The starting design is an antibody Fv whose two variable domains, VH and VL, both rest against 4a-hydroxytetrahydrobiopterin dehydratase from Chlorellaceae, or possibly one domain of that enzyme. All structures and outcomes here are computational predictions, and none has been measured.

Target sequence: MCEQLSGWTVTEDGHGYLRLRQQYRMKSFLKALELCDRIAEVAEAEGHHPDVHVTGWNRLAVELWTHSRHGLTENDYIMAAKIDAIPKDDLLGGKKKKFGDI

Starting design: VH: EVQLVESGGGVVQPGGSLRLSCVASGFTISGHLMNWVRQAPGKGLEWVAFVLEENKYIYYAESVRGRFTISRDDSKNTVFLQMDSLRPEDTAIYYCAKADFSSSDSSSGGYFDHWGQGTLVTVSS VL: QSALTQPASVSGSPGQSITISCTGTTSEVASLNYVSWYQQHPGKAPKAIIFDASKRPSGISNRFSGSKFGNTASLTISGLQAEDEADYYCAALGNNLGWLFGGGTKVTVL

A model of the two together, with the target as the first chain:
Amino acid sequence: MCEQLSGWTVTEDGHGYLRLRQQYRMKSFLKALELCDRIAEVAEAEGHHPDVHVTGWNRLAVELWTHSRHGLTENDYIMAAKIDAIPKDDLLGGKKKKFGDI
Amino acid sequence: EVQLVESGGGVVQPGGSLRLSCVASGFTISGHLMNWVRQAPGKGLEWVAFVLEENKYIYYAESVRGRFTISRDDSKNTVFLQMDSLRPEDTAIYYCAKADFSSSDSSSGGYFDHWGQGTLVTVSS
Amino acid sequence: QSALTQPASVSGSPGQSITISCTGTTSEVASLNYVSWYQQHPGKAPKAIIFDASKRPSGISNRFSGSKFGNTASLTISGLQAEDEADYYCAALGNNLGWLFGGGTKVTVL
């Protein structure tokens, strides 16, 4: 059984609330927006919506948290794993190595 | 009453394999992070792995990655730990533990609200 | 070497208050605001006594209290009793999704 959730980190926001965070380096701005669309489809189906940030034209950051709890729940972990399962290799750029090369 | 009962521990030679089981009662494991935490003799607690809801939401401690496999069968309310390529440093009591994120009415980082009694694994020549 | 540092032992007399520290680093620990504490008597499984730094699970005596300041979480046991003699562990989420445990503190009641 393959490990999932690799590349996600736990971060604390300015209010002390925990979030799951993942970052991607995209081939282009359009490819970043395309990944946002694929994430949006999963998020709408699950009823659980991440914060998404596209910056520096090709950098996509995804943050997960449960607003009503001001932090993490099991649903954030489930959503992170579903985002990891989205096919995205065709959209990713400049990635030095796969998850196991950290 | 919530209970977690581990089994499958024993004595094995280095390089050997064991499979641990953790049977839950008093709650359904569906929807909960289920964990293994180990404790070497005379030492502290070390988190080993978790699995959430389905067998594809899994994370391992670096010390066991590639050698141990966590899994669950929700229809049997059971969590498993397959341990391969065992080393003497894997000698420990292995606890099954349930993580809870929902006990707080605000932000939560999760904690282990229920633990089993543990099962002893001894890896020696 | 543990990402969460605890003293190896703390002792006190019956009726006193004692405090156990748990110090983390920002390079490994996601937040000490969400530290949990576990009591373990010899030969027994750990039991949660504090979560989210200061909250008590149902059934835990109010003699146990938790706090956090800076990079240090603290567990205080007031009105120390003989049954408080046990090992105590702090725990927190690591930056990489796994849980981190402190090395443990042996509490001795004199």

Numbering runs sequentially along each chain rather than following an antibody scheme. Binder residues are marked VH or VL, and unmarked residues belong to the target.

In CDR-H2, VH Phe50 lies against Leu5 and Tyr77, VH Leu52 against Tyr77 and Ile78, and VH Tyr57 against Ala81. In CDR-H3, VH Phe101 covers Leu72, Thr73, Glu74 and Tyr77, while the nearby backbone hydrogen-bonds to Arg69. CDR-L1 hydrogen-bonds to Glu12 and Gly16, and CDR-L3 meets Leu5, Trp8 and Val10. Each design is compared with the working design, which begins as this Fv.

## Design 1: VH 105

What does VH Asp105→Ser do in CDR-H3? The modelled interface is essentially unchanged. The aspartate only grazes Arg69, whereas the serine hydrogen-bonds to it through its backbone. VH Tyr57 also gains a backbone hydrogen bond to Gln4, but VH Leu52 loses Tyr77. The acid appears dispensable despite the nearby positive charge. The edit is not kept.

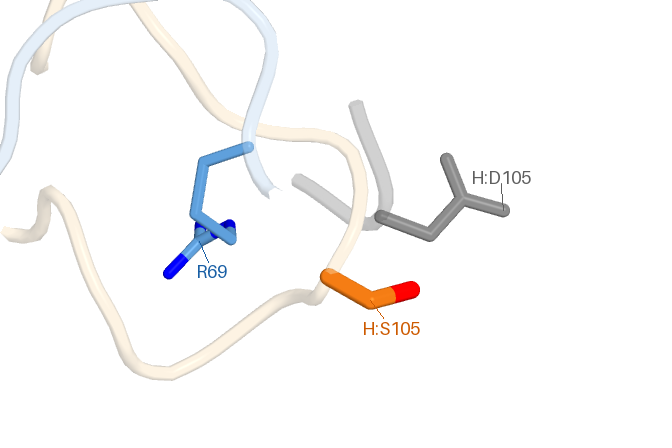
VH Asp105→Ser beside Arg69, with the old side chain gray, the new one orange and target residues blue. These views use one predicted model apiece and draw its polar contacts as dashes; a bond that most other predictions lack is treated as absent in the text.

## Design 2: VH 31 and 52

How do VH Gly31→Ser and VH Leu52→Lys fare together? The modelled interface deteriorates, and the pair is dropped. The glycine in CDR-H1 only brushes Glu74, while the leucine sits against Tyr77 and Ile78. The new complex cannot be placed reliably, so its contacts are unknown. Putting a charge against that hydrophobic patch is a plausible cost, though neither edit is tested alone.

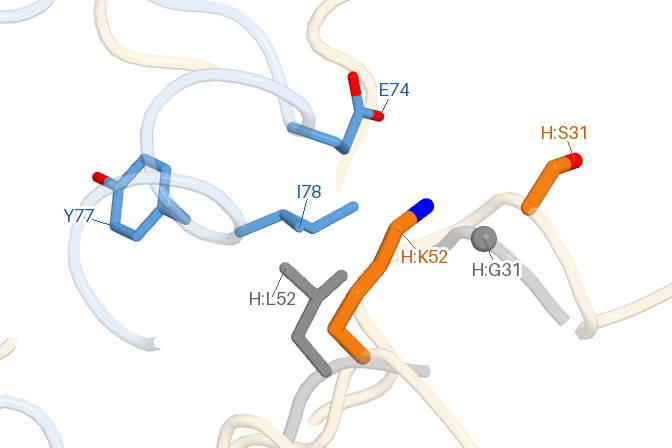
VH Leu52→Lys and VH Gly31→Ser, with Glu74, Tyr77 and Ile78.

## Design 3: VH 103 and 108

What follows from VH Ser103→Pro with VH Ser108→Thr? The modelled interface holds level. The proline gives up a faint contact with Arg69, and VH Ser102 loses its backbone hydrogen bond there. The threonine exchanges light contact with Leu18 and Leu72 for packing against His70 and Gly71. These shifts in CDR-H3 may offset each other, and neither edit is kept.

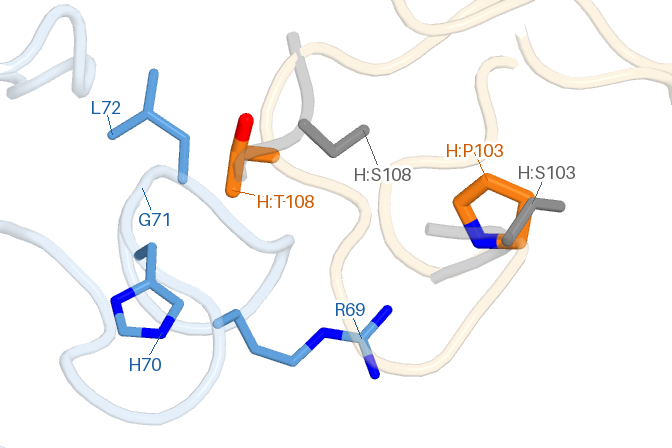
VH Ser108→Thr and VH Ser103→Pro, with Arg69, His70, Gly71 and Leu72.

## Design 4: VH 56 and VL 95

What happens with VH Lys56→Val and VL Asn95→Lys? The modelled interface improves, and both edits enter the working design. VH Lys56 has no consistent partner on the target, and the valine only skims Gln4. In CDR-L3, lysine retains the asparagine's backbone-to-backbone hydrogen bond with Val10. So little changes that the contacts do not explain the gain, and neither edit can take sole credit.

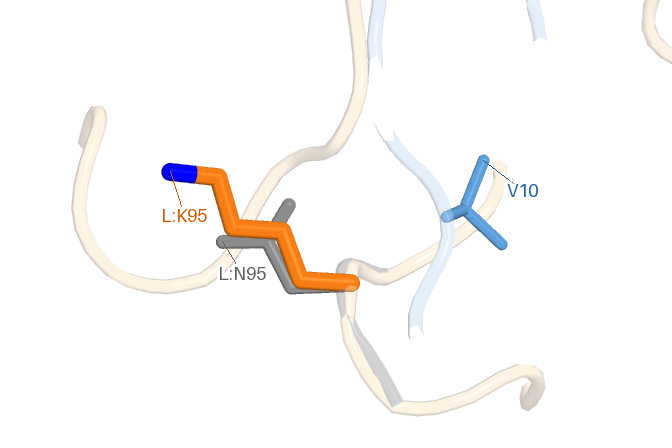
VL Asn95→Lys next to Val10.

## Design 5: VH 57

What is the effect of VH Tyr57→Ser? This edit improves the modelled interface and is carried forward. The tyrosine rests against Ala81, while the serine hydrogen-bonds to the backbone of Tyr77 in the same helical stretch. A short hydroxyl side chain probably lets CDR-H2 approach the main chain in a way the ring cannot. The gain comes even though VH Ser108 loses a backbone hydrogen bond with Leu72.

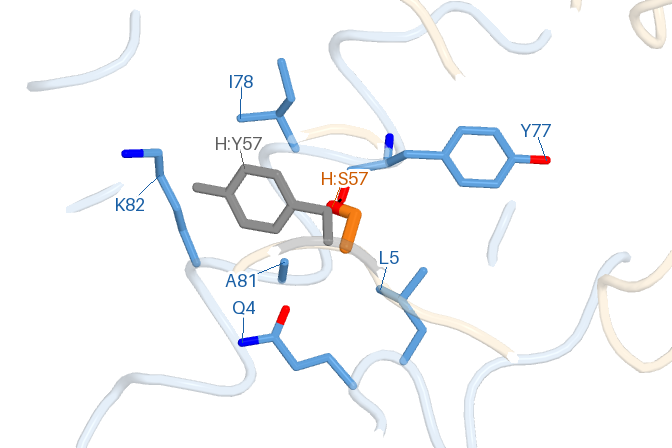
VH Tyr57→Ser, with Gln4, Leu5, Tyr77, Ile78, Ala81 and Lys82.

## Design 6: VL 97

How does VL Leu97→Phe play out in CDR-L3? The modelled interface deteriorates sharply, so leucine stays. It nestles against Leu5, Trp8, Thr9 and Val10. Phenylalanine loses Thr9 but reaches Leu20 and Tyr77, and VH Ile58 picks up Cys2. The contacts alone do not account for such a fall. The rigid ring may fit this hydrophobic site poorly despite touching more of it.

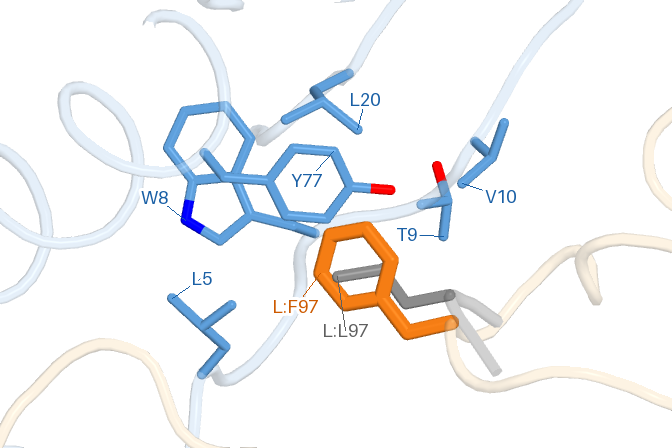
VL Leu97→Phe among Leu5, Trp8, Thr9, Val10, Leu20 and Tyr77.

## Design 7: VH 57 and VL 95

Where do VH Ser57→Tyr and VL Lys95→Gln lead? They make the modelled interface deteriorate and are discarded. Tyrosine returns to Ala81 at the expense of the hydrogen bond to the Tyr77 backbone, and VH Glu53 loses Ile78. Glutamine preserves the backbone bond with Val10. Design 5 points to the tyrosine as the likelier cause, although the glutamine may contribute.

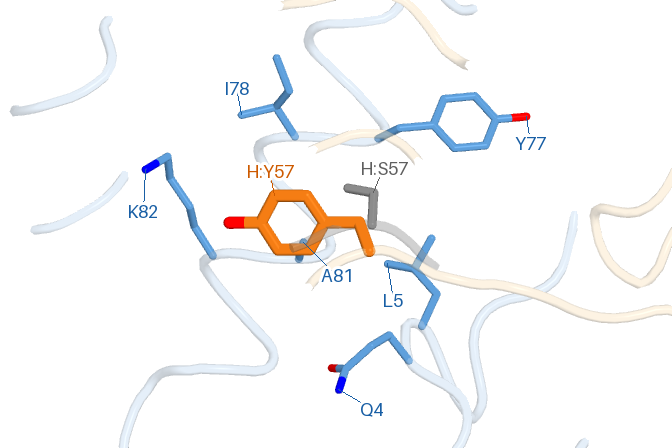
VH Ser57→Tyr, with Gln4, Leu5, Tyr77, Ile78, Ala81 and Lys82.

## Design 8: VH 109

What comes of VH Gly109→Val? The result is a large deterioration of the modelled interface, and glycine is retained. It lightly touches Leu18, whereas valine finds no lasting contact. VH Phe50 loses Leu5, while VL Leu97 gains Leu20 and Tyr77. Glycine allows backbone angles and tight spacing that a branched residue resists, so valine may reshape CDR-H3 and shift the whole fit.

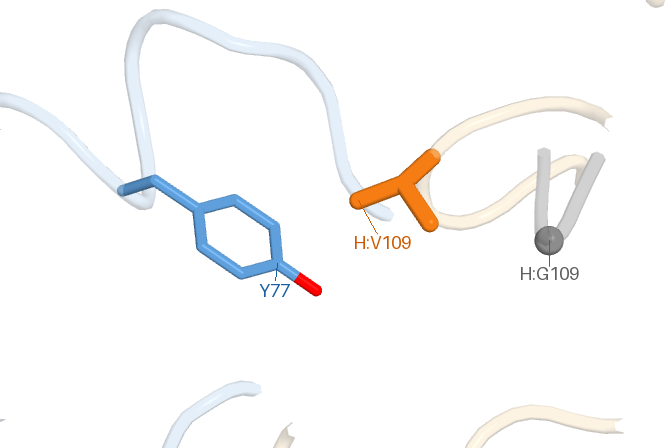
VH Gly109→Val with Tyr77, the old binder laid onto the new pose.

## Design 9: VH 102 and VL 34

How does the Fv respond to VH Ser102→Lys and VL Tyr34→Leu? Its modelled interface deteriorates, and both edits are set aside. Leucine maintains the tyrosine's packing against Leu18 but has no hydroxyl to bond with the Gly16 backbone. Lysine, like the serine before it, hardly meets Arg69, and VH Ser107 loses its backbone bond to that residue. The lost bonds or the neighbouring positive charges could be responsible.

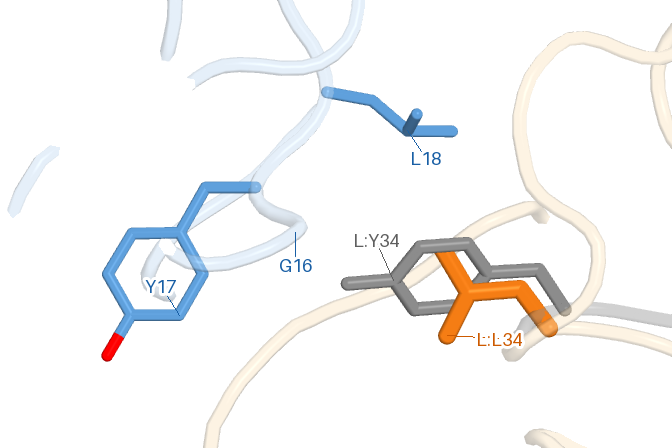
VL Tyr34→Leu beside Gly16, Tyr17 and Leu18.

## Design 10: VH 101 and 104

What do VH Phe101→Tyr and VH Ser104→Gly bring? Together they cause the modelled interface to deteriorate, so neither is adopted. Both positions keep their backbone hydrogen bonds to Arg69. Tyrosine still covers Leu72, Glu74 and Tyr77, adding contact with Thr73 and a hydrogen bond to Tyr77, and VL Leu97 also reaches Tyr77. These contacts leave the decline unexplained. Burying a hydroxyl or loosening the loop might outweigh the additions.

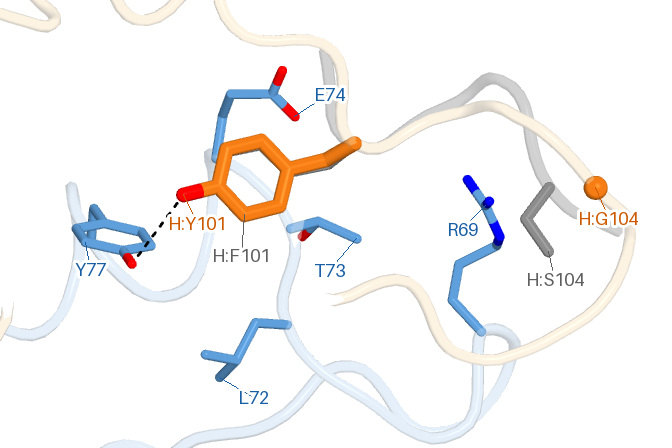
VH Phe101→Tyr and VH Ser104→Gly, with Arg69, Leu72, Thr73, Glu74 and Tyr77.

## Design 11: VL 97

What does VL Leu97→Ala change? The modelled interface deteriorates, and leucine remains. Its packing against Leu5, Trp8, Thr9 and Val10 gives way to glancing contacts with Val10, Leu20 and Tyr77, although VH Tyr59 gains Leu5. Together with design 6, this suggests a site that selects for size and shape: alanine underfills it, while phenylalanine is too bulky or rigid.

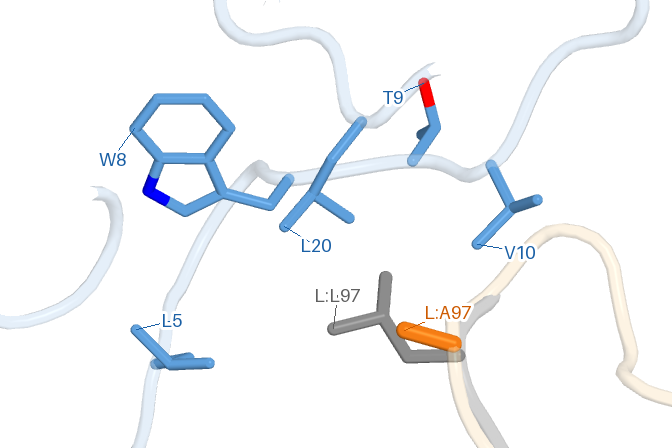
VL Leu97→Ala among Leu5, Trp8, Thr9, Val10 and Leu20.

## Design 12: VH 31 and 106

What results from VH Gly31→Trp with VH Ser106→Ala? The modelled interface neither improves nor deteriorates appreciably, and the pair is left behind. Old and new residues alike only skirt Glu74 and Arg69, respectively. Elsewhere, VH Ser57 settles against Tyr77, and VH Ile58 and VH Tyr60 against Gln4. Room for tryptophan suggests that VH 31 is peripheral, which makes VH Leu52→Lys the stronger suspect in design 2.

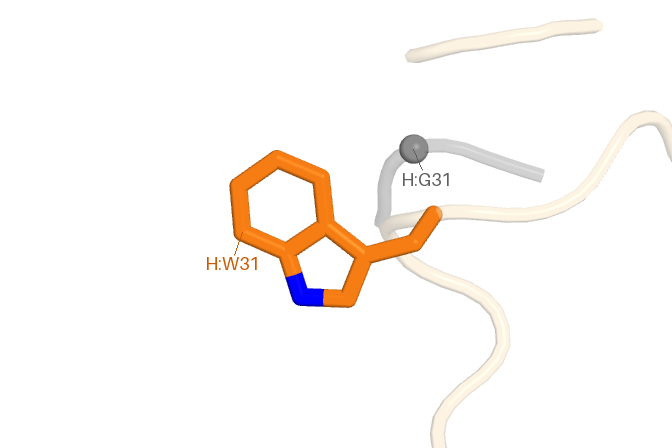
VH Gly31→Trp, with no target residue near enough to be drawn.

## Design 13: VH 53

What does VH Glu53→Trp do in CDR-H2? It leaves the modelled interface about where it was and is not retained. Glutamate lies against Ile78, and tryptophan covers both Ile78 and Glu74. VH Tyr59 also gains Leu5, and VL Leu97 gains Tyr77. Neither removing the charge nor adding surface seems sufficient here.

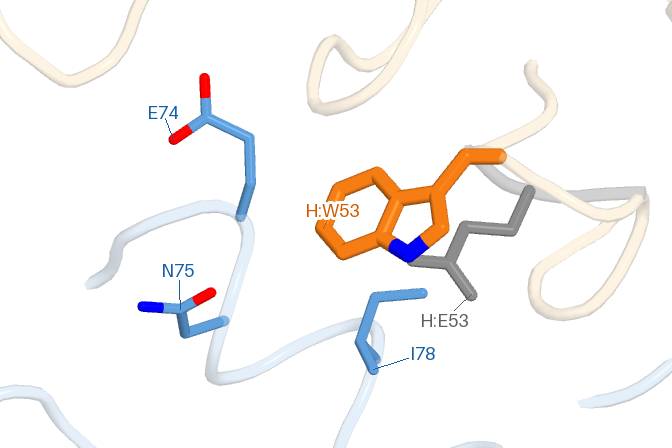
VH Glu53→Trp beside Glu74, Asn75 and Ile78.

## Design 14: VH 53

And what about VH Glu53→Gly? The modelled interface improves, and glycine joins the working design. Contact with Ile78 dwindles at this position, but VH Val56 takes it up, while VH Ser57 packs against Tyr77 and VH Ile58 against Gln4. VH Ser107 loses its backbone bond to Arg69. Since tryptophan also removes the charge without benefit, glycine's small size or flexibility probably helps the rest of CDR-H2 settle.

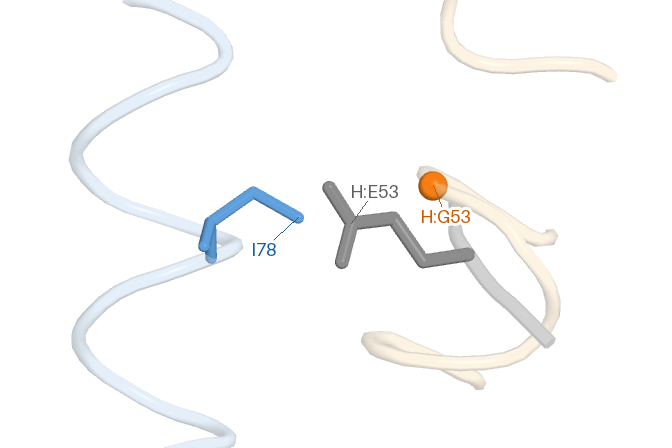
VH Glu53→Gly next to Ile78.

## Design 15: VH 102 and 105

How do VH Ser102→Gly and VH Asp105→Ser combine? With this pair the modelled interface improves, and both are carried forward. Previously VH Ser102 only grazes Arg69 and VH Asp105 has no stable contact; now both positions hydrogen-bond to Arg69 through their backbones. VH Ser103 adds a backbone bond to Glu74, and VH Arg65 hydrogen-bonds to Gln4. The loop may present its main chain better. VH Asp105→Ser alone is neutral in design 1, but that background differs, so the credit cannot be divided.

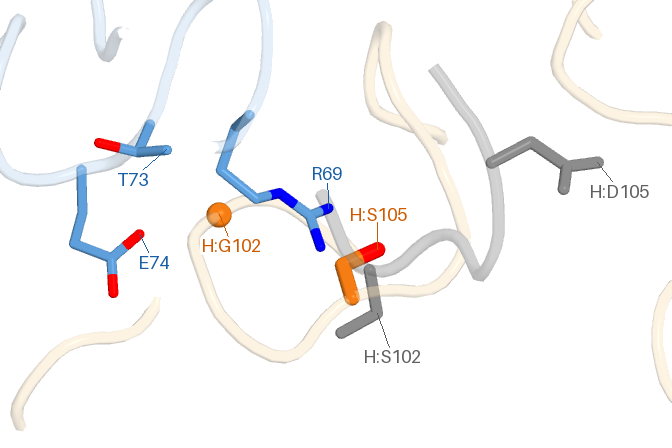
VH Ser102→Gly and VH Asp105→Ser with Arg69, Thr73 and Glu74, the old binder laid onto the new pose.

## Design 16: VH 57 and VL 93

What follows VH Ser57→Asn with VL Leu93→Ile? The modelled interface deteriorates severely, and the working design stands. Isoleucine touches Val10 as leucine does. Asparagine stays against Tyr77 but loses the hydrogen bond to its backbone. VH Val56 moves from Ile78 to Ala81, and VH Ile58 loses both Gln4 and its backbone bond with Leu5. The longer residue at VH 57 may displace CDR-H2, though the isoleucine cannot be cleared.

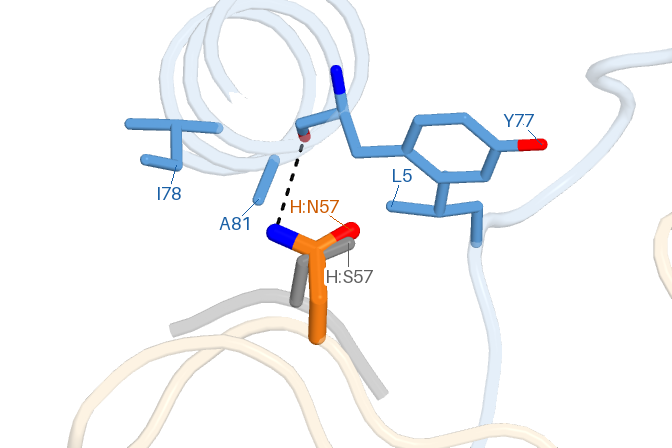
VH Ser57→Asn, with Leu5, Tyr77, Ile78 and Ala81.

## Design 17: VH 57 and VL 95

What is the outcome of VH Ser57→Leu with VL Lys95→Asn? The modelled interface deteriorates steeply, and neither edit is kept. Asparagine preserves the backbone bond with Val10. Leucine meets Leu5 and Tyr77 but cannot reproduce serine's hydrogen bond. VH Phe50 loses Tyr77, and VH Ile58 again loses Gln4 and its bond with Leu5. New packing by VL Ser31 against Glu12, and by VL Leu97 against Val10 and Leu20, does not compensate. The echo of design 16 implicates VH 57, although this design also undoes part of design 4.

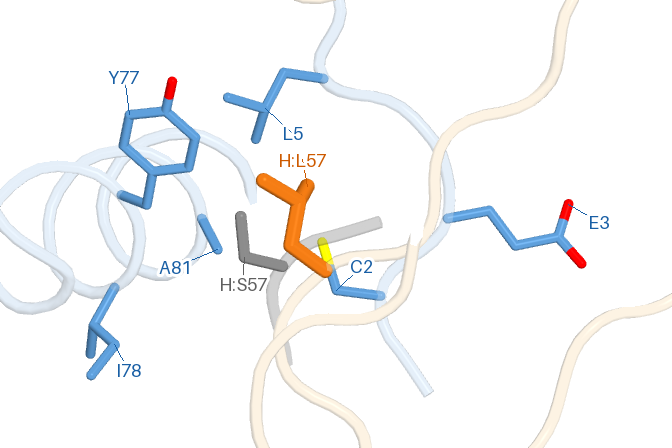
VH Ser57→Leu, with Cys2, Glu3, Leu5, Tyr77, Ile78 and Ala81.

## What the target wants

Design 15 is the best overall, with a confidently modelled interface that improves greatly on the start. It carries VH Glu53→Gly, VH Lys56→Val, VH Tyr57→Ser, VH Ser102→Gly, VH Asp105→Ser and VL Asn95→Lys.

Final design: VH: EVQLVESGGGVVQPGGSLRLSCVASGFTISGHLMNWVRQAPGKGLEWVAFVLGENVSIYYAESVRGRFTISRDDSKNTVFLQMDSLRPEDTAIYYCAKADFGSSSSSSGGYFDHWGQGTLVTVSS VL: QSALTQPASVSGSPGQSITISCTGTTSEVASLNYVSWYQQHPGKAPKAIIFDASKRPSGISNRFSGSKFGNTASLTISGLQAEDEADYYCAALGKNLGWLFGGGTKVTVL

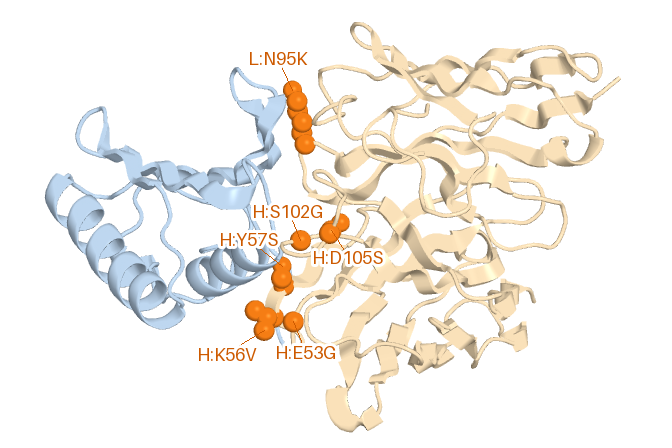
The final complex, with the target pale blue, the binder pale orange and side chains that differ from the start as orange spheres.

The predictions favor hydrophobic cover for Leu5, Trp8, Tyr77 and Ile78, supplied by VH Phe50, VH Leu52, VH Val56, VH Phe101 and a medium-sized aliphatic side chain at VL 97, where leucine does best. They also favor small residues in CDR-H2: glycine at VH 53, and serine at VH 57 to reach the Tyr77 backbone. In this arrangement VH Ile58 bonds with the Leu5 backbone, and the framework residues VH Tyr60 and VH Arg65 engage Gln4.

Around Arg69, the models favor a glycine- and serine-rich CDR-H3 that bonds through its backbone and needs no acid at VH 105. Along the target's strands, they retain VL Ser31 and VL Asn33 as polar partners for Glu12, the VL Tyr34 hydroxyl near Gly16, and the backbone bond from VL Lys95 to Val10.

The clearest things to avoid, by these predictions, are a ring or a very small residue at VL 97, valine at VH 109 and larger side chains at VH 57. Lysine at VH 52, tyrosine at VH 101 and leucine at VL 34 are also suspect, though each appears only in a paired edit. On this target, predicted gains follow a good fit and well-placed backbone hydrogen bonds more than added bulk.